# A Nanobody Against a Flavobacterial Isomerase: A Case Study in Molecular Recognition

The target is 2-hydroxyhepta-2,4-diene-1,7-dioate isomerase from Flavobacteriales, shown here as a chain that may be one domain of the protein. The binder is a nanobody. Structures and outcomes alike are computed, from models and interface scores; nothing here has been measured at the bench.

Target sequence: MEADDHLCEGPIFFLKPDSSILLKGRPFFIPEFSDSIFHNVGLLVKINRIGKYISKEFAHKYYDEIGLGVDFTATDVLDKLRRDYLPWEKSKCFDGSMVIGKFIDKKNLINDFSLLKNGLEVQRGNINDMIFSINDIISHVSKFMTMKIGDIIFTGTPFGSSIVKPNDLLVGRLEGEQMFEIKIK

Starting nanobody sequence: QVQLVETGGGLVQAGGSLRLSCAASGNISSFLTMGWYRQAPGKQRELVAAIYNDGYTYYADSVQGRFTISRDNAKNAVYLQMNSLTPEDTAVYFCNAMRQARPYSSDYIFYWGQGTQVTVSS

A model of the two together, with the target as the first chain:
Amino acid sequence: MEADDHLCEGPIFFLKPDSSILLKGRPFFIPEFSDSIFHNVGLLVKINRIGKYISKEFAHKYYDEIGLGVDFTATDVLDKLRRDYLPWEKSKCFDGSMVIGKFIDKKNLINDFSLLKNGLEVQRGNINDMIFSINDIISHVSKFMTMKIGDIIFTGTPFGSSIVKPNDLLVGRLEGEQMFEIKIK
Amino acid sequence: QVQLVETGGGLVQAGGSLRLSCAASGNISSFLTMGWYRQAPGKQRELVAAIYNDGYTYYADSVQGRFTISRDNAKNAVYLQMNSLTPEDTAVYFCNAMRQARPYSSDYIFYWGQGTQVTVSS
């Protein structure tokens, strides 16, 4: 059994550059360097206050909105990087690898989110099932990096990650409201 | 702990066929992908074929139409039927599998077999 004991110590995180953001209205183009791109739907948290060393008890003051997005991972590239003990960026930080969908006021969050692929639900999650809460994540990351206004945290993905293929249509929903629609090409 | 064991390699004449098998020692129901890579001497390991948990299959251009991947969940196994073999198919063939590491992580765990030699003679 890999990793579970290591995850009890806190969330593991990495940074995606701004160039990873898929421009609104654009399709996601499967890059030539990968034959195995997987979708990962997850909640987004937009930071609205500057801070460092934020305690878990005060983390709630650092965001008012929850959004929905998709991380795309080149899993074949990730496998090779892992075998060679190399950094992950090529597999997760390439152009278009981060979809930023709509945001809602956190007071209106109903907890459930889902991803439909070609009309079929392939992922479903609930904020209450997260191993590390949003406040845990903010507190942990702020020990290493200053949180800044406009920072977006992708909080992970439920089970159901699967490969994307040309002509797939991905639709993200946050409890019945469509948050994004992405065509795969 | 999941272990992957390849069988079915060997020496075959050009134009011939082989069937590779990969048996998993653990529960494979959570695998997102199972597949085959190959590595010829002096070359990088390359993906040959993969089968996904939704039934989608992928084949490298060099083997499309000649190789067929299949999965038997009841036997915890994946197979590679290789037809119309050429000397360029000579390589060590590795079984590979991937699963999600855990819920609410965007990380993956990869498993590899030890490999089986396929040699195609002229």

Numbering is sequential along each chain shown, so antibody numbering schemes do not apply.

The target site mixes several surfaces. Phe38, Phe113, Phe159 and Ile163 offer hydrophobic contact. Arg82, Arg83, Lys92, Lys117 and Lys165 bring positive charge, while Asp35, Asp71, Asp79 and Asp129 bring negative charge. The loop from Thr155 to Lys165 also exposes backbone groups that can hydrogen bond.

In the starting model, the nanobody's CDR3 does most of the work. Tyr104 lies against target residues Phe113, Asp129, Met130, Thr157 and Pro158, and Tyr108 covers Phe38, Thr73, Thr75 and Leu78. Binder Asp107 pairs with target Arg82. From CDR2, Tyr52 meets Phe38 and Ile163, and Asp54 forms a salt bridge with Lys165. CDR1 adds Leu32, resting on Phe38.

Each candidate below is compared with the parent, meaning the best design reached so far.

## 1. Tyr56, Tyr104 and Tyr108

The edits are tyrosine 56 to leucine, tyrosine 104 to glutamine and tyrosine 108 to asparagine. The candidate is far inferior to the parent by the score, and the parent stays.

In the parent, Tyr56 in CDR2 contacts target Lys165. In CDR3, Tyr104 also hydrogen bonds to the backbone of Asn126 and pairs backbone to backbone with Thr157, while Tyr108 hydrogen bonds to Asn40 and Ser161. The variant has no dependable modelled placement, so its new contacts cannot be read. Losing three aromatic rings at once probably costs much of the contact surface, but the edits cannot be separated.

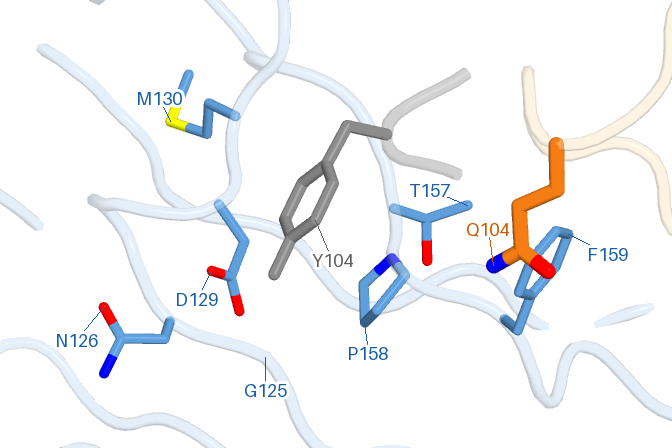
Tyrosine 104 to glutamine, laid onto the earlier design's pose, with the old side chain gray, the new one orange and target residues including Asn126, Asp129, Thr157 and Pro158 blue. Each close-up shows one of several predicted models, with close polar atoms joined by dashes; the description keeps to bonds found in a majority of the models.

## 2. Leu32, Asp54 and Ser106

Here leucine 32 becomes methionine, aspartate 54 becomes glutamate and serine 106 becomes arginine. By the score this candidate is inferior, and it is not carried forward.

Met32 keeps Phe38 and adds Ser161. Glu54 leaves Lys165 for a salt bridge with Lys117 and a hydrogen bond to Ser162. In CDR3, Ser106 had bonded to Lys92 through both side chain and backbone; Arg106 keeps the backbone bond, pairs with Asp71 and reaches Phe14 and Phe154. It also brings positive charge close to target Lys16 and Lys92, a likely penalty, though the combined edits leave its share unknown.

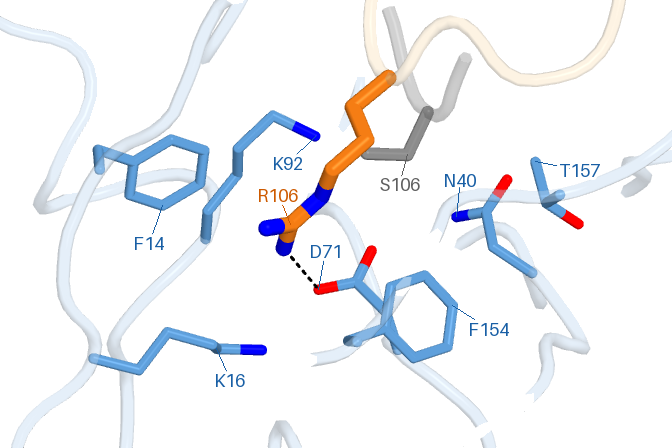
Serine 106 to arginine, with target residues Lys16, Asp71, Lys92 and Phe154 among those drawn.

## 3. Ser106 and Tyr111

This candidate carries serine 106 to asparagine and tyrosine 111 to tryptophan. It scores about level with the parent, which is retained.

Asn106 keeps the backbone hydrogen bond to target Lys92 but not the side-chain one. Position 111, also in CDR3, has no lasting target contact with either residue. Elsewhere, binder Asn53 gains a bond to the backbone of Ser161, while Leu32 loses Phe38 and Asn96 loses Asp79. These gains and losses may roughly cancel.

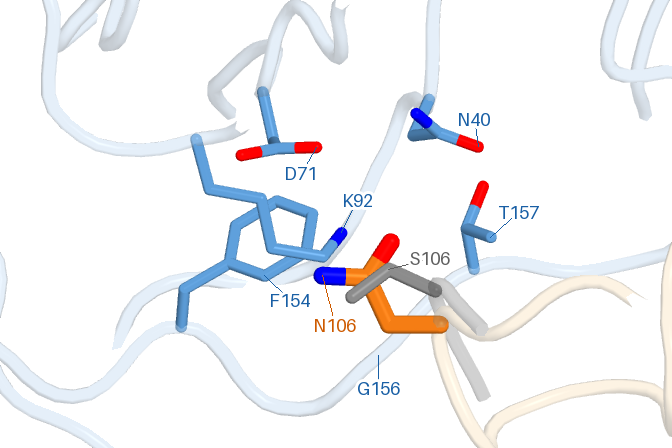
Serine 106 to asparagine, drawn with target residues Asn40, Asp71, Lys92 and Thr157 among its neighbors.

## 4. Leu32, Tyr56 and Tyr104

Leucine 32 to aspartate, tyrosine 56 to isoleucine and tyrosine 104 to asparagine are made together. The combination is expected to hurt badly, and the parent is kept.

In the parent, Leu32 rests on target Phe38, Tyr56 on Lys165, and Tyr104 on the surface from Phe113 to Pro158. The model again gives no reliable placement for the edited binder. A charged residue facing Phe38 and a small polar one in place of a broad aromatic ring are both plausible liabilities, but neither is tested alone.

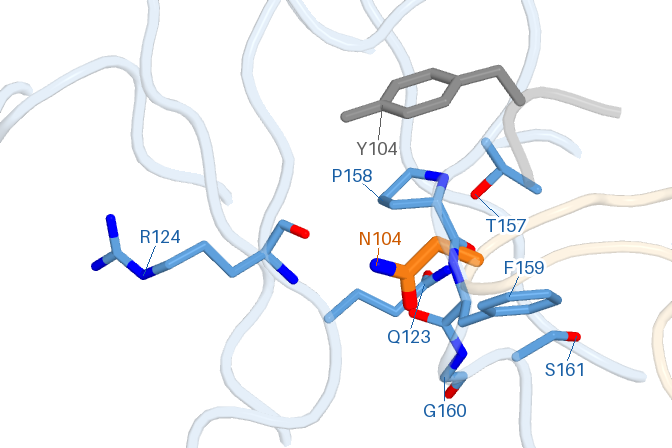
Tyrosine 104 to asparagine, laid onto the earlier design's pose, near target residues Thr157, Pro158, Phe159 and Gly160.

## 5. Tyr108

A single edit, tyrosine 108 to isoleucine, gives a candidate far inferior by the score. The parent is unchanged.

Tyr108 sits in CDR3 against target Phe38, Thr73, Thr75 and Leu78, with hydrogen bonds to Asn40 and Ser161 and a backbone bond to Arg82. No trustworthy pose is found for the isoleucine variant. Because nothing else changes, the predicted loss belongs to this position. Isoleucine is hydrophobic but has neither the ring nor the hydroxyl, which suggests that greasiness alone is not enough here.

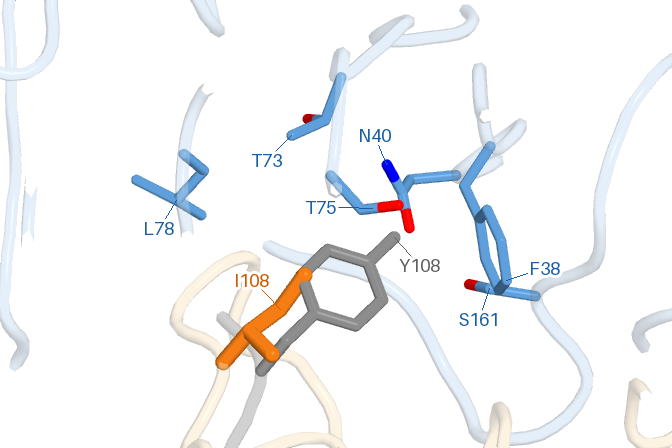
Tyrosine 108 to isoleucine, with target residues Phe38, Asn40, Thr73, Thr75, Leu78 and Ser161.

## 6. Tyr56, Tyr104 and Tyr111

The edits are tyrosine 56 to leucine, tyrosine 104 to aspartate and tyrosine 111 to aspartate. Far inferior by the score, the candidate is set aside.

Tyr56 and Tyr104 hold the contacts already described; Tyr111 has none that persist. As the variant's placement is uncertain, its replacement contacts are unknown. Aspartate at 104 is small and charged, a poor substitute for an aromatic ring lying over Phe113 and Pro158, and this may explain part of the loss.

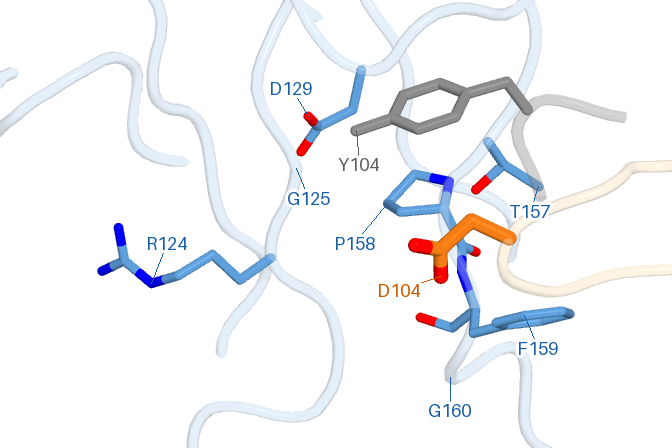
Tyrosine 104 to aspartate, laid onto the earlier design's pose, with target residues Asp129, Thr157, Pro158 and Phe159 among those shown.

## 7. Tyr56 and Ser105

Tyrosine 56 to aspartate is paired with serine 105 to leucine. The candidate is inferior to the parent by the score, so neither edit is kept.

Asp56 exchanges the tyrosine's contact with target Lys165 for a salt bridge to the same residue. In CDR3, Ser105 had paired backbone to backbone with Thr157; Leu105 makes no lasting contact. Binder Gln100 also loses Ser161, and Tyr108 loses Leu78. The missing backbone pairing may outweigh the new salt bridge, though the two edits are not isolated.

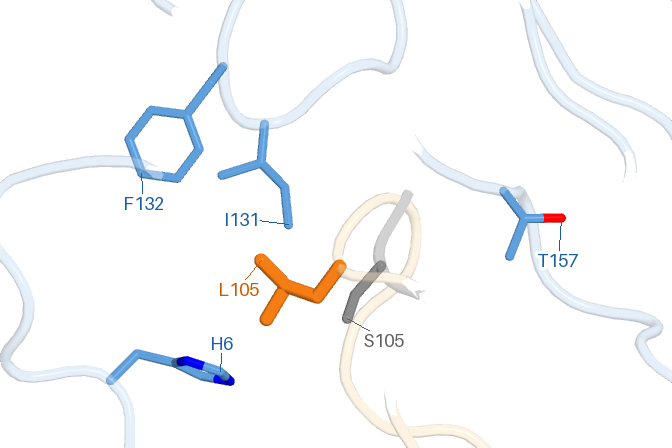
Serine 105 to leucine, beside target residues His6, Ile131, Phe132 and Thr157.

## 8. Tyr58

One edit is made: tyrosine 58 to lysine. It is superior by the score and becomes the new parent.

At this CDR2 position, Tyr58 rests on target Asp35. Lys58 instead hydrogen bonds to the backbone of Asp35. A positive side chain beside an acidic residue is also favorable in charge, which may contribute to the predicted gain.

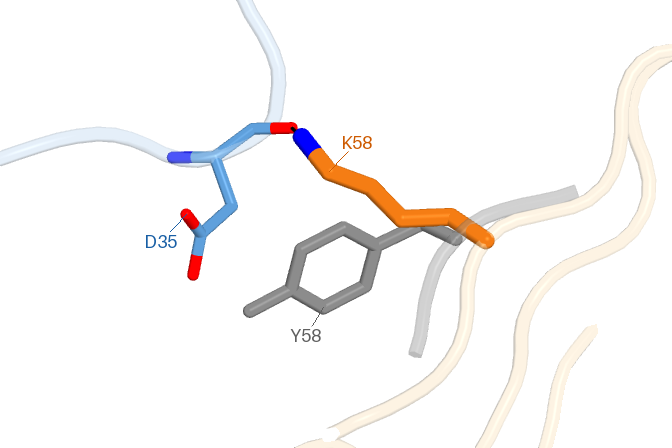
Tyrosine 58 to lysine, beside target residue Asp35.

## 9. Tyr52

Tyrosine 52 to valine is tried alone on the Lys58 parent. It is expected to hurt severely, and the parent stands.

Tyr52, in CDR2, lies against target Phe38 and Ile163. Val52 keeps neither contact, the binder's modelled pose shifts, and Lys58 loses its bond to the Asp35 backbone. Valine is hydrophobic but much smaller than tyrosine, so it probably cannot fill the same space.

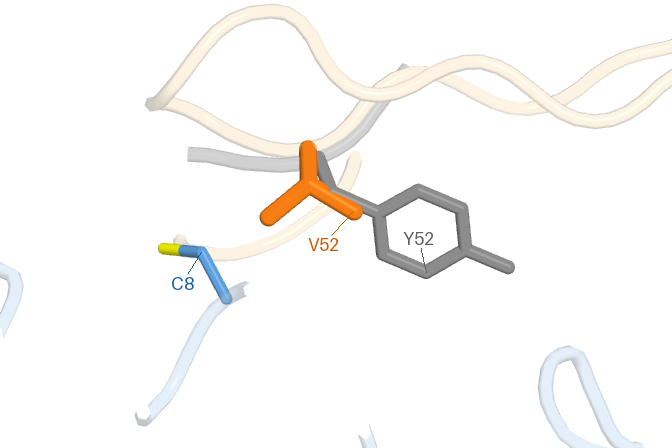
Tyrosine 52 to valine, with the old binder laid onto the new pose and target residue Cys8 drawn.

## 10. Arg102, Pro103 and Ile109

This candidate combines arginine 102 to alanine, proline 103 to arginine and isoleucine 109 to methionine, all in CDR3. It is far inferior by the score and is dropped.

In the parent, Arg102 touches target Leu7, Pro103 rests on Phe159, and Ile109 has no lasting contact. These are modest roles, and the variant's placement is unreliable, so the contacts do not explain so large a predicted loss. Nor can it be assigned to any one edit.

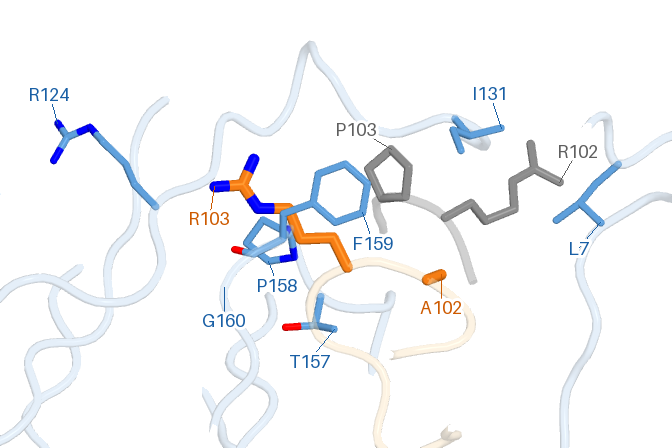
Arginine 102 to alanine and proline 103 to arginine, laid onto the earlier design's pose, near target residues Leu7, Ile131, Pro158 and Phe159.

## 11. Met98

Methionine 98 to isoleucine is the only edit. The candidate is inferior by the score, leaving the parent in place.

Met98, in CDR3, bridges target Phe38 and Thr75. Ile98 loses Phe38 and keeps only marginal contact with Thr75. Binder Ser106 gains a hydrogen bond to Lys92, but Asn96 loses its bond to Asp79. The shorter reach of isoleucine is a reasonable explanation for the weaker prediction.

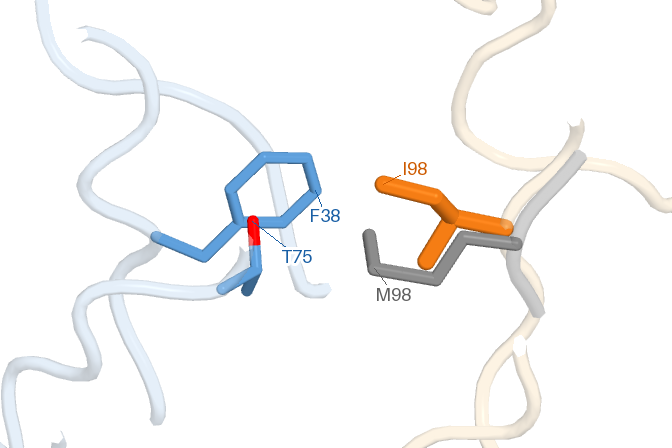
Methionine 98 to isoleucine, with target residues Phe38 and Thr75.

## 12. Thr33, Gln100 and Pro103

Threonine 33 to lysine, glutamine 100 to histidine and proline 103 to arginine are introduced together. The candidate is superior by the score, and all three edits pass into the new parent.

In CDR1, position 33 has only marginal contact, first with target Phe38 and then with Ser36. In CDR3, His100 keeps Phe159 and Ser161 and the backbone bonds to Gly160 and Ser161, adds a bond to the Ser161 side chain, and gives up the Pro158 backbone. Arg103 keeps Phe159 while adding Ile131 and a bond to the Asp129 backbone. The added contacts may account for the gain, but no edit can claim it alone.

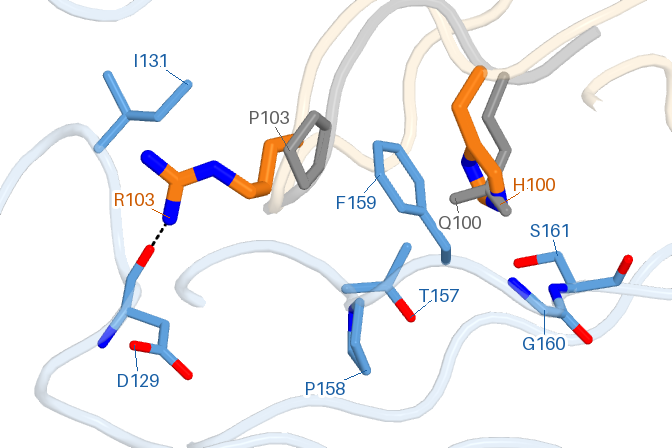
Glutamine 100 to histidine and proline 103 to arginine, with target residues Asp129, Ile131, Phe159 and Ser161 among those drawn.

## 13. Arg103

Arginine 103 to serine is tested alone. By the score it is about equal to the parent, which keeps its arginine.

Ser103 still contacts target Phe159 but loses Ile131 and the bond to the Asp129 backbone. The predicted result hardly moves, so those extra arginine contacts seem to carry little net weight.

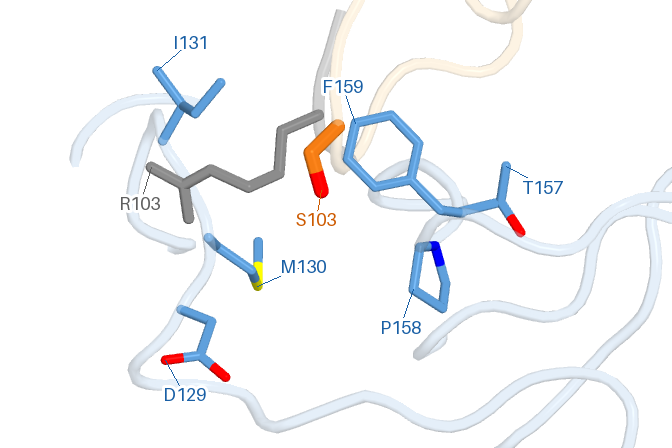
Arginine 103 to serine, near target residues Asp129, Ile131, Pro158 and Phe159.

## 14. Lys33, His100 and Arg103

The edits are lysine 33 to arginine, histidine 100 to glutamine and arginine 103 to proline. Together they are inferior by the score, and the parent remains.

Arg33 gains hydrogen bonds to target Ser36 and Thr75. Gln100 bonds to the backbone of Thr157 and Pro158 but gives up the Gly160 and Ser161 bonds; Pro103 retains only Phe159. Since serine at 103 is tolerated, the change at 100 is a natural suspect, though this trial does not isolate it.

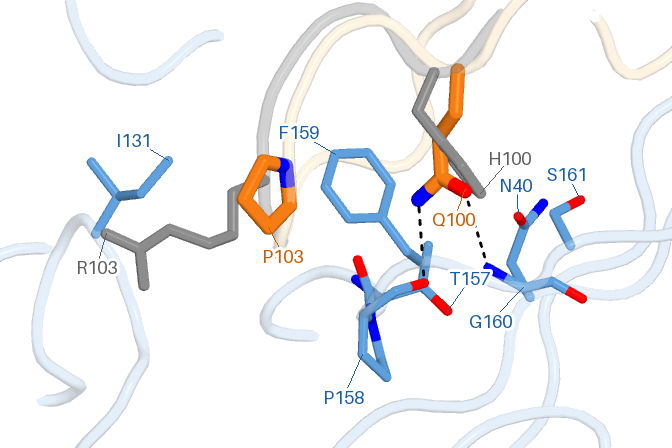
Histidine 100 to glutamine and arginine 103 to proline, with target residues Thr157, Phe159, Gly160 and Ser161 among those shown.

## 15. Met34 and Arg102

Methionine 34 to leucine is joined by arginine 102 to alanine. The pair is superior by the score, and both edits enter the new parent.

Position 34, in CDR1, has no lasting target contact before or after. Arg102 only grazes target Ile12, Ile131 and Phe159, and Ala102 only the last two. Binder Tyr104 gains Gly156 but loses its bonds to the backbone of Asn126 and Thr157. The contacts do not explain the improvement, and the credit stays shared.

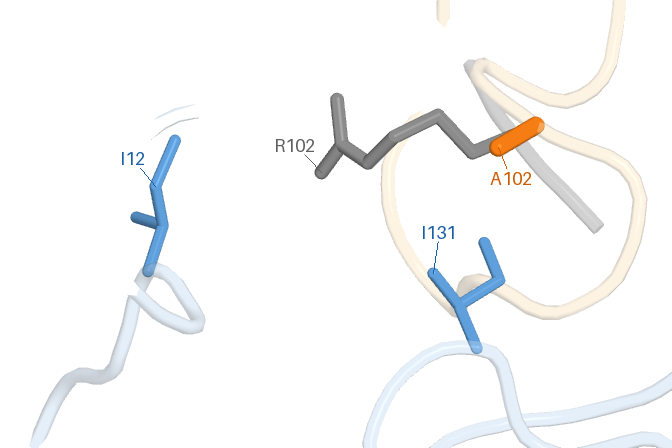
Arginine 102 to alanine, beside target residues Ile12 and Ile131.

## 16. Asn53 and Ser106

Asparagine 53 to isoleucine and serine 106 to lysine form this candidate. It is inferior by the score, so the parent is retained.

In CDR2, Asn53 hydrogen bonds to the backbone of target Ser161; Ile53 rests on Phe159 instead. Lys106 keeps the backbone bond to Lys92, touches Phe14 and bonds to the Ile12 backbone, but loses Asn40. Another positive charge near Lys92 may be unwelcome, though the lost Asn53 bond could matter as well.

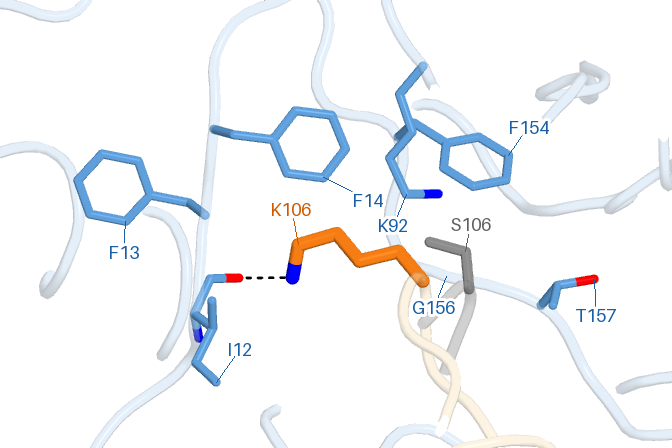
Serine 106 to lysine, with target residues Ile12, Phe14, Lys92 and Phe154 among its neighbors.

## 17. Lys58 and His100

Lysine 58 to serine accompanies histidine 100 to glutamine. The candidate is inferior by the score and goes no further.

Ser58 makes no lasting contact, so the bond to the target's Asp35 backbone disappears. Gln100 keeps Phe159 and bonds to the Thr157 backbone, but loses Ser161 and the backbone bonds to Gly160 and Ser161. Tyr104 regains its bonds to Asn126 and Thr157, evidently without full compensation. Both edits remove contacts, and their shares remain unresolved.

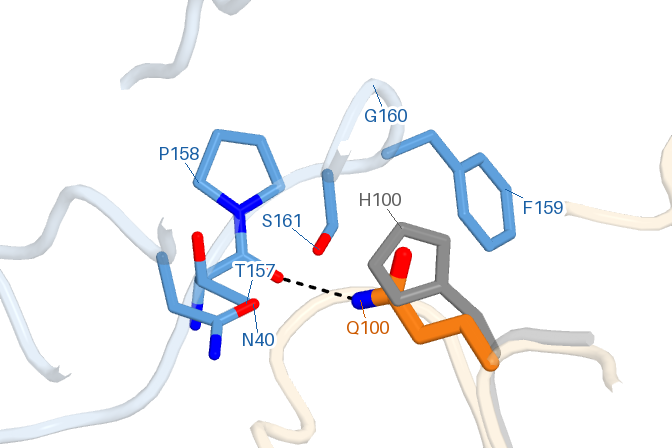
Histidine 100 to glutamine, near target residues Thr157, Phe159, Gly160 and Ser161.

## 18. Asp107 and Phe110

The edits are aspartate 107 to histidine and phenylalanine 110 to glutamine, both in CDR3. The candidate is far inferior by the score, and the parent stands.

Asp107 forms a salt bridge with target Arg82 and touches Trp88; His107 keeps Trp88 and adds Phe14 but loses the salt bridge. Phe110 covers Thr75, Leu78 and Asp79, of which Gln110 keeps only Asp79. Binder Asn96 and His100 also lose hydrogen bonds. Losing a charge pair and a hydrophobic contact together plausibly explains the large drop, without ranking the two.

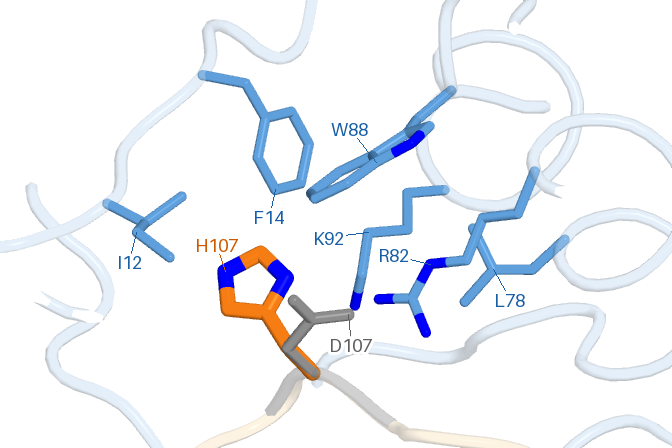
Aspartate 107 to histidine, with target residues Phe14, Arg82, Trp88 and Lys92 among those drawn.

## The final design and what the target wants

The best design overall is the parent that emerges from the fifteenth trial, carrying Lys33, Leu34, His100, Ala102, Arg103 and Lys58. It is far superior to the starting nanobody by the score; whether it binds in reality is unknown.

Final nanobody sequence: QVQLVETGGGLVQAGGSLRLSCAASGNISSFLKLGWYRQAPGKQRELVAAIYNDGYTKYADSVQGRFTISRDNAKNAVYLQMNSLTPEDTAVYFCNAMRHAARYSSDYIFYWGQGTQVTVSS

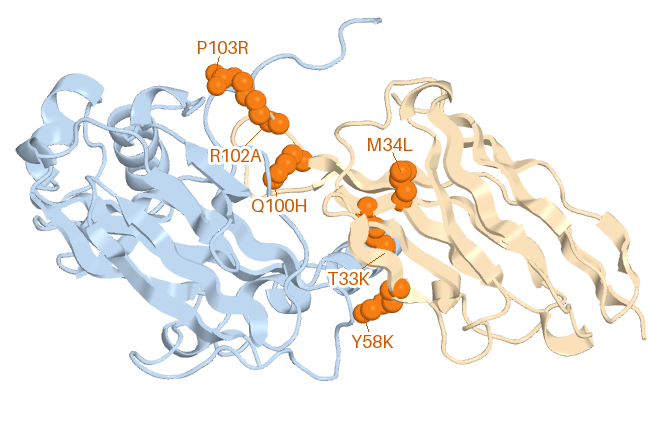
The whole final complex, with the target pale blue, the binder pale orange and the side chains that differ from the start shown as orange spheres.

The predictions favor a binder that keeps large aromatic side chains at its core. The clearest cases are Tyr52 and Tyr108, where single changes to smaller aliphatic residues are each far inferior. Tyr104 probably belongs with them: glutamine, asparagine and aspartate all appear in far inferior candidates, though always alongside other edits. Met98 also favors a long, flexible hydrophobic side chain that reaches both Phe38 and Thr75.

Charge should match the neighborhood. Lysine at 58, beside target Asp35, is the one single edit that improves the prediction. Asp107 opposite Arg82 looks worth keeping, and so does Phe110 over Leu78, although those two were changed only together. At position 106, near target Lys92, serine or asparagine seems safer than arginine or lysine; both positively charged versions came with other edits, so this remains a caution.

Along the target's 157 to 161 loop, histidine at 100 appears in the improved design, and both returns to glutamine are inferior, again in combination. Position 103 is more forgiving, since arginine and serine score about equally. Asn53, which bonds to the Ser161 backbone, and Ser105, which pairs with Thr157, are sensible to preserve, but neither is proven alone.

Alanine at 102 appears in both a far inferior and a superior candidate, so its value depends on context or on its companions. Above all, the predictions advise against trading the central tyrosines for small, polar or merely greasy residues, and against adding positive charge near Lys92.